The target, a bacterial SIS domain-containing protein: MREQTQDLIDEKQLERIAQLIEGADRVYFFGTGSSGLVAREMKLRFMRLGVVCEALTDQDGFAWTTSIMDENCLVLGFSLSGTTPSILDSLLDAKEMGAKTVLFTSVPNKDSQTYTETVLVATHSQSSYIQRISAQLPMLFFIDLIYAYFLEINRESKEKIFNSYWENKKLNGYRRQKRVRKS

The starting antibody Fv: VH: EVQLLESGGGLVQPGGSLRLSCAASGFDFDNFYLAWVRQAPGKGLEWVSRISDDPGRTHYADSVKGRFTISRDNSKNTLYLQMNSLRAEDTAVYYCAGNSPYDPEEGKYNPPFLFAHWGQGTLVTVSS VL: DIQMTQSPSSLSASVGDRVTITCRASQSINKKLAWYQQKPGKAPKLLIYKASTLQTGVPSRFSGSGSGTEFSLTISGLQPDDFATYYCQQRQSFLLTFGQGTKVEIK

Backbone model:
């Protein structure tokens, strides 16, 4: 499973996607069903590094956010089948609003060249359903690689943002201690 | 240099049909987003239809929807407008307009459906 | 559809004047507005996009401002070449619309 994913890795493509995330004002992650879990995981990872981003998991969310997009937006859509209409149509709508678009799929289609990037994601064997491992594992591996490339872009700044929770936690402890003294 | 040249205009009776062509040169036609914009004599600009670069998604103004069809032939670097069931109110100069998503001279991306490039127009007159 | 209303419909001005044209959208279009100039018998020319960004090759005496529903085009120090009709255009909707135009004439 990991070896099949490694055979499909284009490290230069993943580095380009990290650069797209760095350059965008707003980043959106679109996914339905189990791909919605991947979208939410990407949101959590990148928001902690200061990315203004959101995960959308249904058609209403896709349509809503697409209507406010412009050329400073990036959309990453997850359709392992390559045939999820809500994802594919929303990526094309986003493109027509000016956004850059990335499709993650295990099955390229005739429209794969229309996106800014199309990432080919390996899935485990189709020969036996009962032996299947989570289809999300190859996606999480690609997320880890993109995250690593992204972190190296202005690493010091991103580390400060990532640590901001602990600094805020220390400050809130001081504020609670201060309130107890004044009461 | 980007050039757009419209042709196919003329005089036609109400209910008739015409096909407009826009021959393009000096750019990567496959990557252009394109539109038809018309202007009735003495009147303002009115958007008619637009087509994306790939896979060529289309949109139409309500006034022409169901009667006009925009298409492109990337092998001939040509944009088309098939106009059916023509009415007197369709009388106008028809412009082909477009822009590339990327400007290599400025090293920047352009928003879709900004019309930096226009043809000279072709006149369509619908009269009995 | 998003209606675009320009004001005034026409104006008279002298060379050197400062003129301002307004464009109002029927609903928010953020900054997805362009301005075009058209001279008689000619195709329109793109002046400004994203409400305030000057197109390459357009003189700096042209400027745009606004966001949401209210926009303006200002020409500072009107030149003989600037007597033309001006149109705003929105691209917030897939259904594009133009304003009705503002004619700038010599006084």
């Amino acid at each position: 499973m990991r070896e099949q994913t490694q055979d499909l890795i284009d490290e230069k493509q993943l580095e380009r996607i990290a650069q797209l995330i760095e350059g965008a004002d707003r980043v959106y992650f679109f996914g339905t069903g189990s791909s919605g879990l991947v979208a939410r995981e990407m949101k959590l990872r990148f928001m902690r590094l200061g990315v203004v981003c959101e995960a959308l998991t249904d058609q209403d969310g896709f349509a809503w956010t697409t209507s406010i997009m412009d050329e400073n937006c990036l959309v990453l859509g997850f359709s392992l089948s390559g045939t999820t209409p809500s994802i594919l149509d929303s990526l094309l709508d986003a493109k027509e609003m000016g956004a850059k678009t990335v499709l993650f799929t295990s099955v390229p289609n005739k429209d794969s060249q229309t996106y800014t990037e199309t990432v080919l994601v390996a899935t485990h064997s189709q020969s036996s359903y009962i032996q299947r491992i989570s289809a999300q594992l190859p996606m999480l591996f690609f997320i880890d690689l993109i995250y690593a490339y992204f972190l190296e872009i202005n690493r010091e700044s991103k580390e400060k943002i990532f640590n901001s929770y602990w600094e805020n936690k220390k400050l809130n402890g001081y504020r609670r201690q201060k309130r107890v003294r004044k009461s | 240099e980007v050039q757009l040249l419209e042709s196919g205009g003329g005089l036609v009776q109400p209910g008739g049909s015409l096909r407009l062509s826009c021959a393009a040169s000096g750019f990567d036609f496959d990557n252009f987003y394109l539109a038809w914009v018309r202007q009735a004599p003495g009147k303002g600009l009115e958007w008619v239809s637009r087509i994306s670069d790939d896979p060529g998604r289309t949109h139409y103004a309500d006034s022409v929807k169901g009667r006009f069809t925009i298409s492109r032939d990337n092998s001939k670097n040509t944009l088309y407008l098939q106009m059916n069931s023509l009415r007197a109110e369709d009388t106008a100069v028809y412009y082909c307009a477009g822009n590339s998503p990327y400007d290599p001279e400025e090293g920047k991306y352009n928003p879709p459906f900004l019309f930096a490039h226009w043809g000279q127009g072709t006149l369509v007159t619908v009269s009995s | 559809d998003i209606q675009m209303t320009q004001s005034p419909s026409s104006l008279s001005a002298s060379v050197g004047d400062r003129v301002t044209i307004t464009c109002r959208a029927s609903q928010s279009i953020n900054k997805k507005l362009a301005w075009y100039q058209q001279k008689p018998g000619k195709a329109p020319k793109l002046l400004i996009y994203k409400a305030s960004t000057l197109q390459t090759g357009v003189p700096s005496r042209f400027s745009g401002s606004g966001s949401g529903t209210e926009f303006s085009l200002t020409i500072s120090g009107l030149q003989p070449d600037d007597f033309a009709t001006y149109y705003c255009q929105q691209r917030q909707s897939f259904l594009l619309t133009f304003g009705q135009g503002t004619k700038v004439e010599i006084k």

Numbering is sequential along each chain. Binder residues are marked VH or VL, and unmarked residues belong to the target. Every structure and binding outcome here is computed rather than measured.

The site combines a helix bearing L92, D93, K95, E96 and M97 with a neighboring stretch from S67 to E71. The second VH binding loop forms salt bridges along the helix, while VL and the third VH loop gather around E71 and M97.

## Step 1: VH 52 and 57

VH changes from S to D at position 52 and R to H at position 57. The serine rests against E96, while the arginine forms salt bridges with D93 and E96 and hydrogen-bonds to the L92 backbone. Predicted binding is much weaker than at the start. No reliable pose emerges, plausibly because an acidic patch loses a positive partner and gains a negative neighbor.

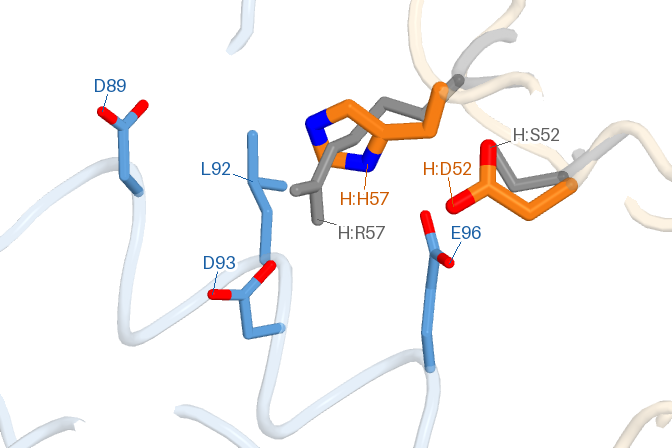
VH S to D at 52 and R to H at 57 near D93 and E96, with old side chains gray, new ones orange and target residues blue. Only one of the repeated predictions is pictured each time, with dashes for its possible hydrogen bonds; the text follows the consensus of the predictions, so the two can differ.

## Step 2: VH 52 and 111

VH takes S to N at position 52, beside E96, and P to T at position 111, which touches E71. The pair is predicted to weaken binding. The asparagine hydrogen-bonds to E96 and VH Y33 meets K95, but the threonine only grazes E71 and VH R57 loses its bond to L92. These losses may outweigh the gains.

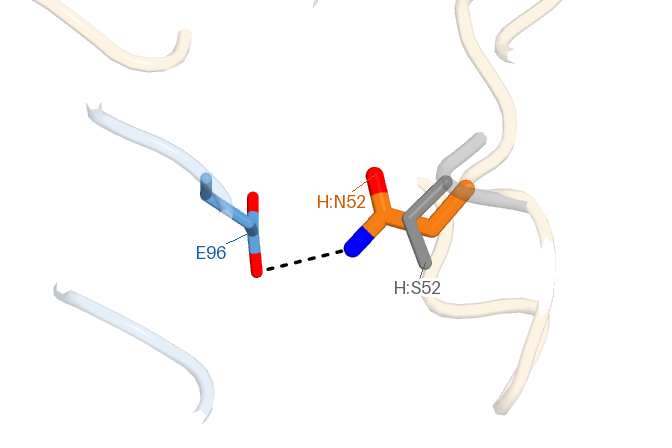
VH S to N at 52 beside E96.

## Step 3: VH 52, VL 91 and 94

S to L at VH position 52, next to E96, joins R to F at VL position 91 and F to Y at VL position 94. The arginine engages E71 and the M97 backbone, and the original phenylalanine lies against D93 and M97. The calculation strongly disfavors this variant and cannot place it confidently. Lost charge pairing and added bulk may both contribute.

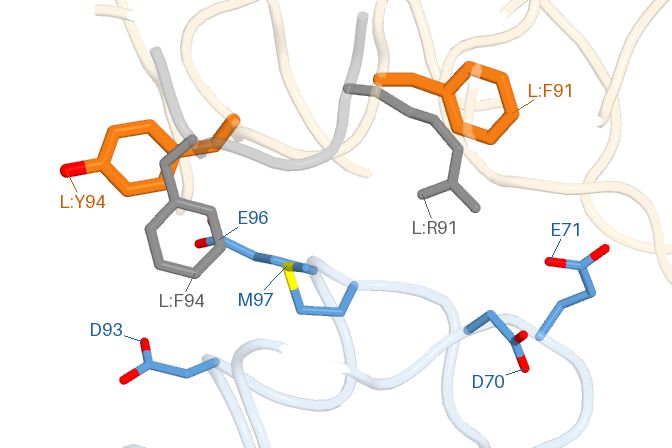
VL R to F at 91 and F to Y at 94 near E71, D93 and M97.

## Step 4: VH 57

R to Y at VH position 57 replaces the partner of L92, D93 and E96. This is expected to reduce affinity sharply. No dependable pose remains, suggesting that a neutral ring cannot replace a positive group spanning two acids.

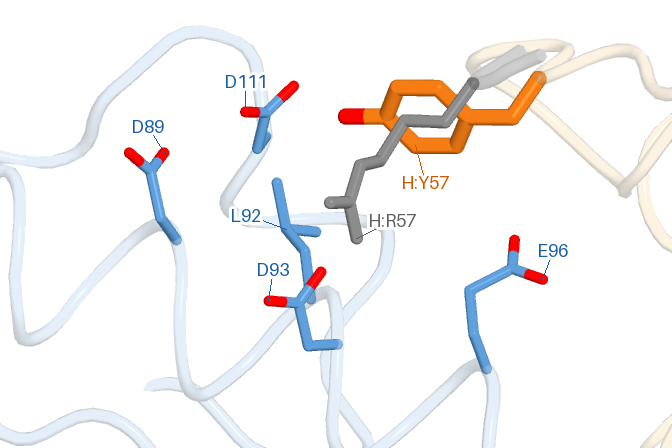
VH R to Y at 57 near L92, D93 and E96.

## Step 5: VH 52 and VL 50

S to N at VH position 52 accompanies K to E at VL position 50. The old residues touch E96 and E71, respectively. By the model, the variant is far less likely to bind. Its placement is uncertain, but repulsion between the new glutamate and E71 is a plausible cause.

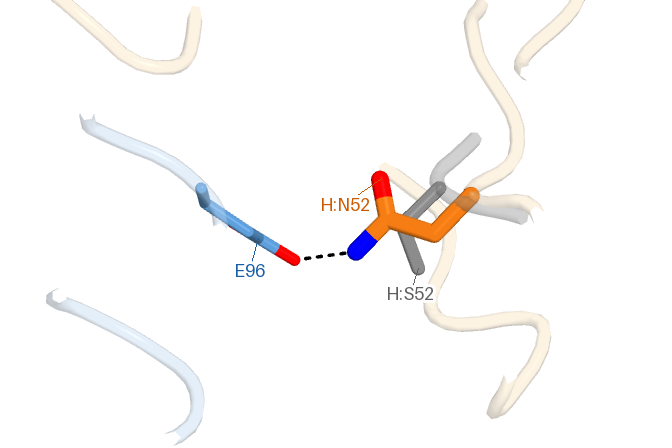
VH S to N at 52, with E96.

## Step 6: VL 94

F to Y at VL position 94 adds a hydroxyl to the ring contacting D93 and M97. Predicted binding is weaker. The tyrosine hydrogen-bonds to D93 and touches E96 instead of M97, while VH S52 loses contact with E96. The new bond apparently does not repay the altered packing.

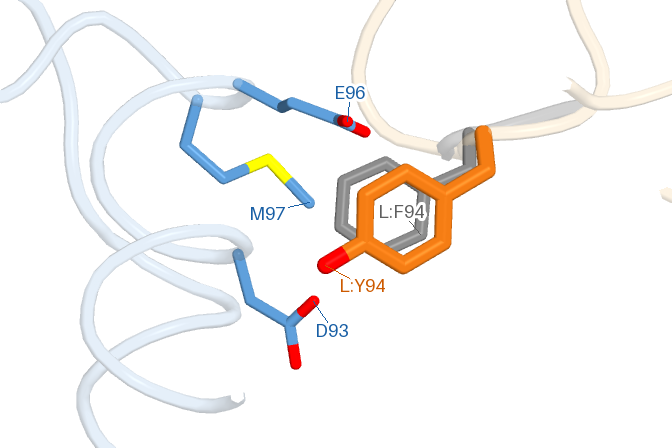
VL F to Y at 94 among D93, E96 and M97.

## Step 7: VH 111 and VL 94

The changes are P to N at VH position 111, against E71, and F to G at VL position 94, against D93 and M97. Together they are predicted to weaken binding greatly. No trustworthy pose results, perhaps because both rings supply packing surface and their replacements loosen the loops.

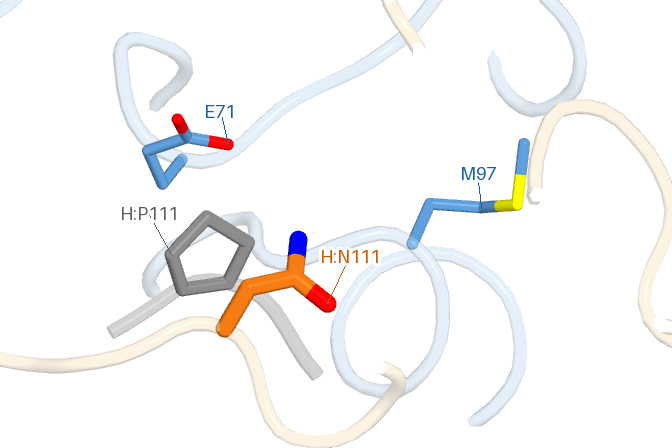
VH P to N at 111 near E71 and M97.

## Step 8: VH 57 and 112

VH takes R to K at position 57 and P to S at position 112. The arginine bridges D93 and E96, and the proline sits against E96, M97 and G98. Expected affinity falls steeply, and the pose is unresolved. Lysine keeps the charge but lacks arginine's broad hydrogen-bonding group, although the lost proline could also be responsible.

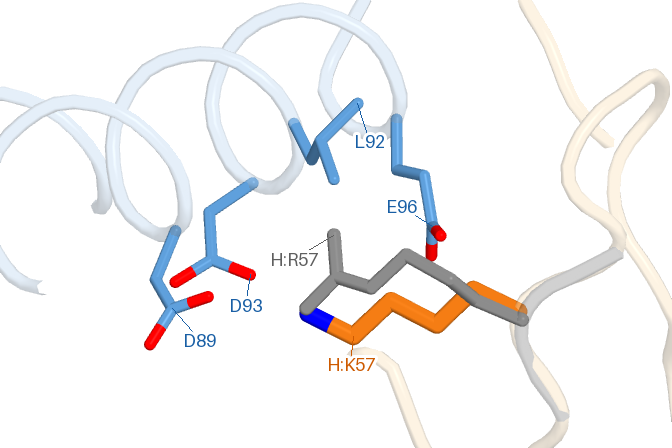
VH R to K at 57 near D93 and E96.

## Step 9: VL 30

N to Y at VL position 30 alters a first-loop residue with no consistent target contact. Predicted binding is stronger, and the variant becomes the running best. The tyrosine reaches I68, probably extending the interface by covering a hydrophobic side chain.

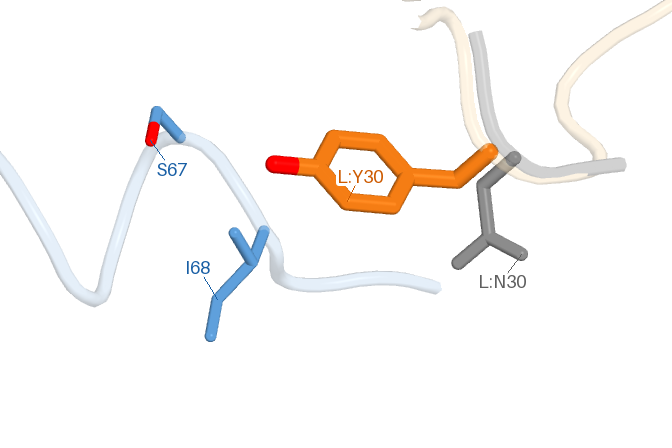
VL N to Y at 30 beside S67 and I68.

## Step 10: VH 54 and 109

VH changes from D to M at position 54 and Y to R at position 109. The aspartate makes backbone hydrogen bonds with K95 and T114, and the tyrosine touches K100. The calculation favors the pair, and both are carried forward. The methionine only brushes K95, Q113 and T114, while the arginine still touches K100, so the contacts do not explain the gain.

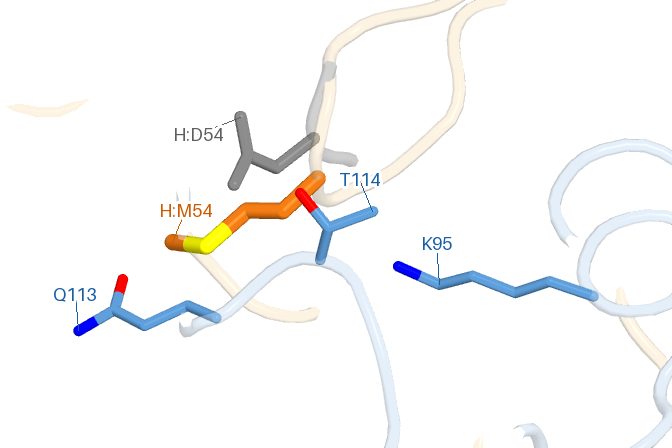
VH D to M at 54 near K95, Q113 and T114.

## Step 11: VH 57

R to H at VH position 57 now comes alone, replacing the residue that holds L92, D93 and E96. Predicted binding is far weaker than for the running best. Histidine hydrogen-bonds to both acids, but the salt bridges disappear, as does the contact between VH P55 and L92. VH D53 gains a bond to T114 and VH F113 meets E96, yet these seem unable to offset the lost charge.

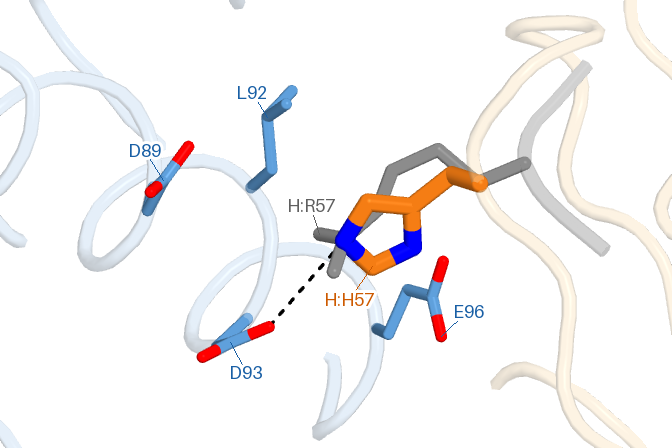
VH R to H at 57 near L92, D93 and E96.

## Step 12: VH 52 and VL 94

S to A at VH position 52, against E96, is paired with F to Y at VL position 94, whose ring now touches D93, E96 and M97. Predicted binding is essentially unchanged, and the running best stands. Alanine keeps the E96 contact, suggesting that the serine hydroxyl is dispensable. The tyrosine has no lasting contact, and why this costs so little is unclear.

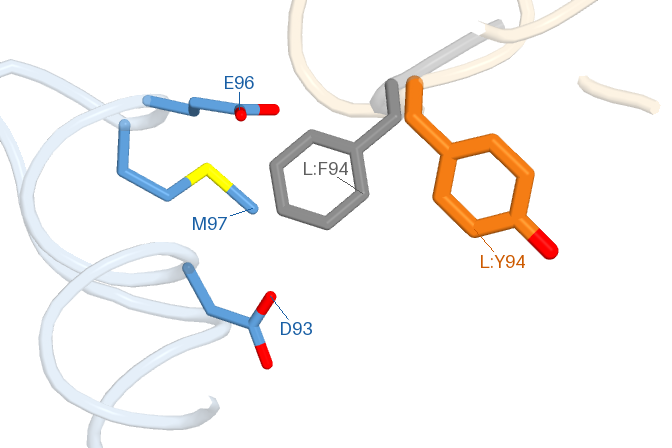
VL F to Y at 94 near D93, E96 and M97.

## Step 13: VL 91 and 94

VL takes R to K at position 91, the partner of E71 and the M97 backbone, and F to L at position 94, against D93, E96 and M97. The pair is expected to reduce affinity. Lysine finds no stable partner and leucine only skims E96, while VH S52 parts from E96 and VL K32 from D70. Both replacements may lack the necessary reach.

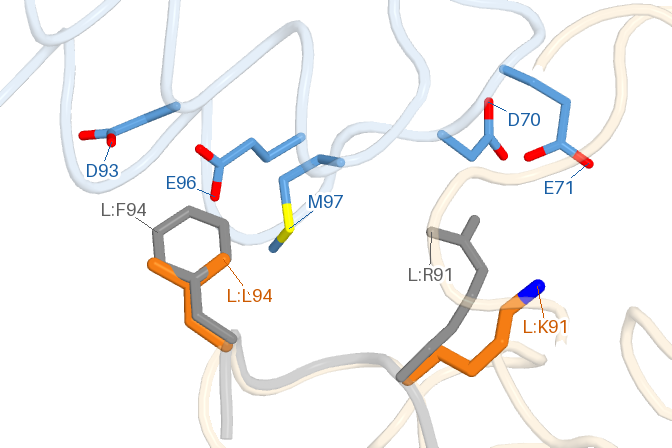
VL R to K at 91 and F to L at 94 near E71, E96 and M97.

## Step 14: VH 52, 109 and 111

VH receives S to T at position 52, R to N at position 109 and P to T at position 111. The old residues touch E96, K100 and E71, respectively. This design is more likely to bind, by the model, and becomes the running best. The threonines retain their predecessors' contacts, while the asparagine leaves K100 and VH P112 loses M97. The contacts offer no clear explanation, and no single change can be credited.

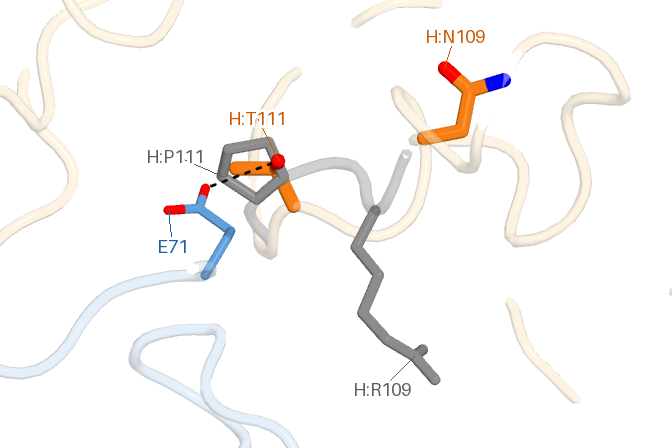
VH R to N at 109 and P to T at 111, with E71.

## Step 15: VH 57, VL 91 and 94

R to Q at VH position 57 joins R to Y at VL position 91 and F to N at VL position 94. Between them, the arginines pair with D93, E96 and E71, and the phenylalanine lies along the helix. Predicted binding is much weaker, with no credible pose. Removing three salt bridges and an aromatic contact probably leaves too little anchoring.

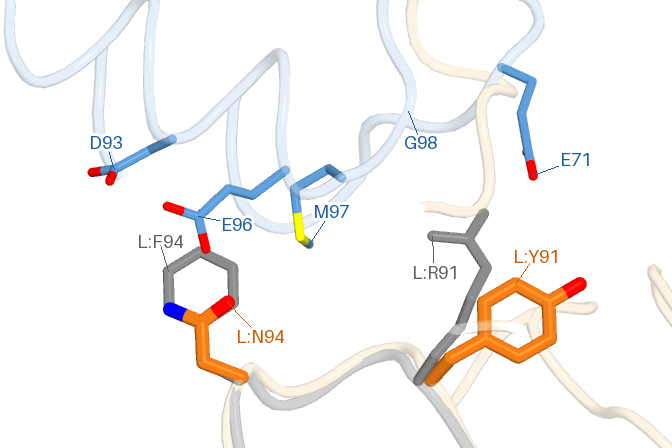
VL R to Y at 91 and F to N at 94 near E71, D93 and M97.

## Step 16: VL 30 and 91

VL changes from Y to F at position 30, against I68, and R to G at position 91, which holds E71 and the M97 backbone. The calculation disfavors the pair. Phenylalanine still covers I68 and VH P112 regains M97, but glycine makes no sustained contact, so the missing arginine is the likelier cause.

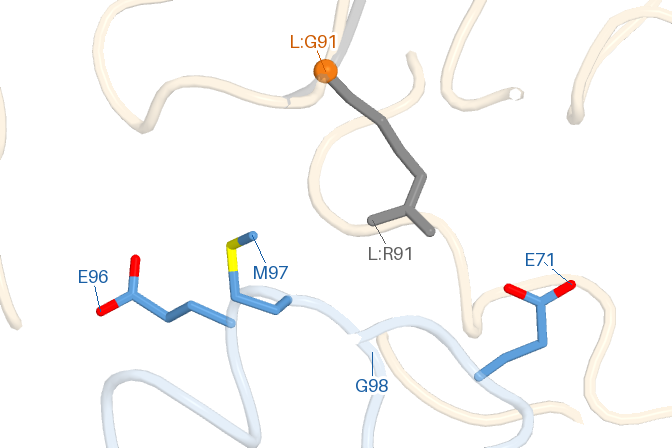
VL R to G at 91 near E71 and M97.

## Step 17: VL 92

Q to T at VL position 92 replaces a residue hydrogen-bonded to the S67 backbone. The change is predicted to weaken binding substantially. Threonine makes only glancing contact with S67 and M97, probably because it is too short to preserve the bond.

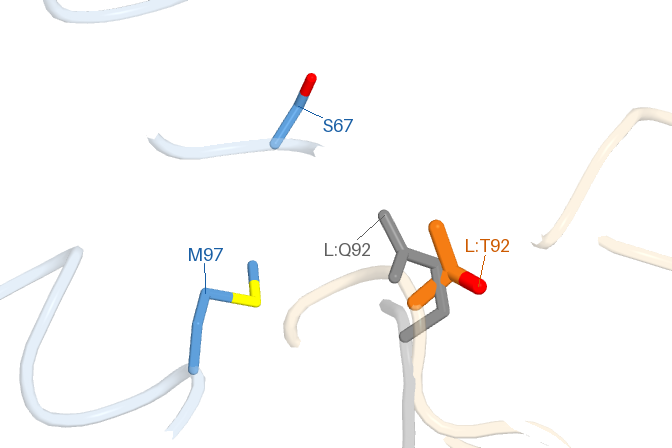
VL Q to T at 92 near S67 and M97.

## The resulting design

The overall best comes from step 14, and its predicted binding is far stronger than at the start, with a confidently modelled interface. It carries VL Y30 and VH T52, M54, N109 and T111.

Its sequence: VH: EVQLLESGGGLVQPGGSLRLSCAASGFDFDNFYLAWVRQAPGKGLEWVSRITDMPGRTHYADSVKGRFTISRDNSKNTLYLQMNSLRAEDTAVYYCAGNSPYDPEEGKNNTPFLFAHWGQGTLVTVSS VL: DIQMTQSPSSLSASVGDRVTITCRASQSIYKKLAWYQQKPGKAPKLLIYKASTLQTGVPSRFSGSGSGTEFSLTISGLQPDDFATYYCQQRQSFLLTFGQGTKVEIK

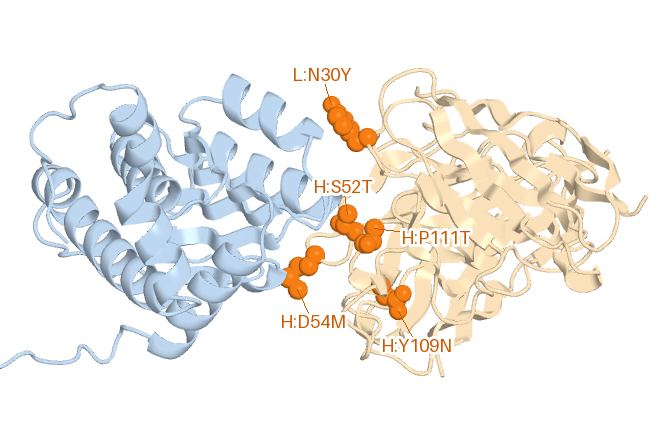
The whole complex, with the target pale blue, the binder pale orange and side chains that differ from the start as orange spheres.

## What this target wants

The predictions favor arginines facing the target's acids: VH R57 across D93 and E96, and VL R91 between E71 and the M97 backbone. They also favor glutamine at VL 92 to reach S67, phenylalanine at VL 94 against the helix, and an aromatic ring at VL 30 over I68. Small neutral residues appear to suit VH 52. VH R50 and VH D53 supply salt bridges to E96 and K95, though neither is varied.

The calculation disfavors replacing VH R57 or shortening VL Q92. Combinations that remove VL R91, shrink VL F94 or put acids beside E71 or E96 also fare poorly. Across these models, a new hydrogen bond is a poor trade for an existing salt bridge or well-placed packing.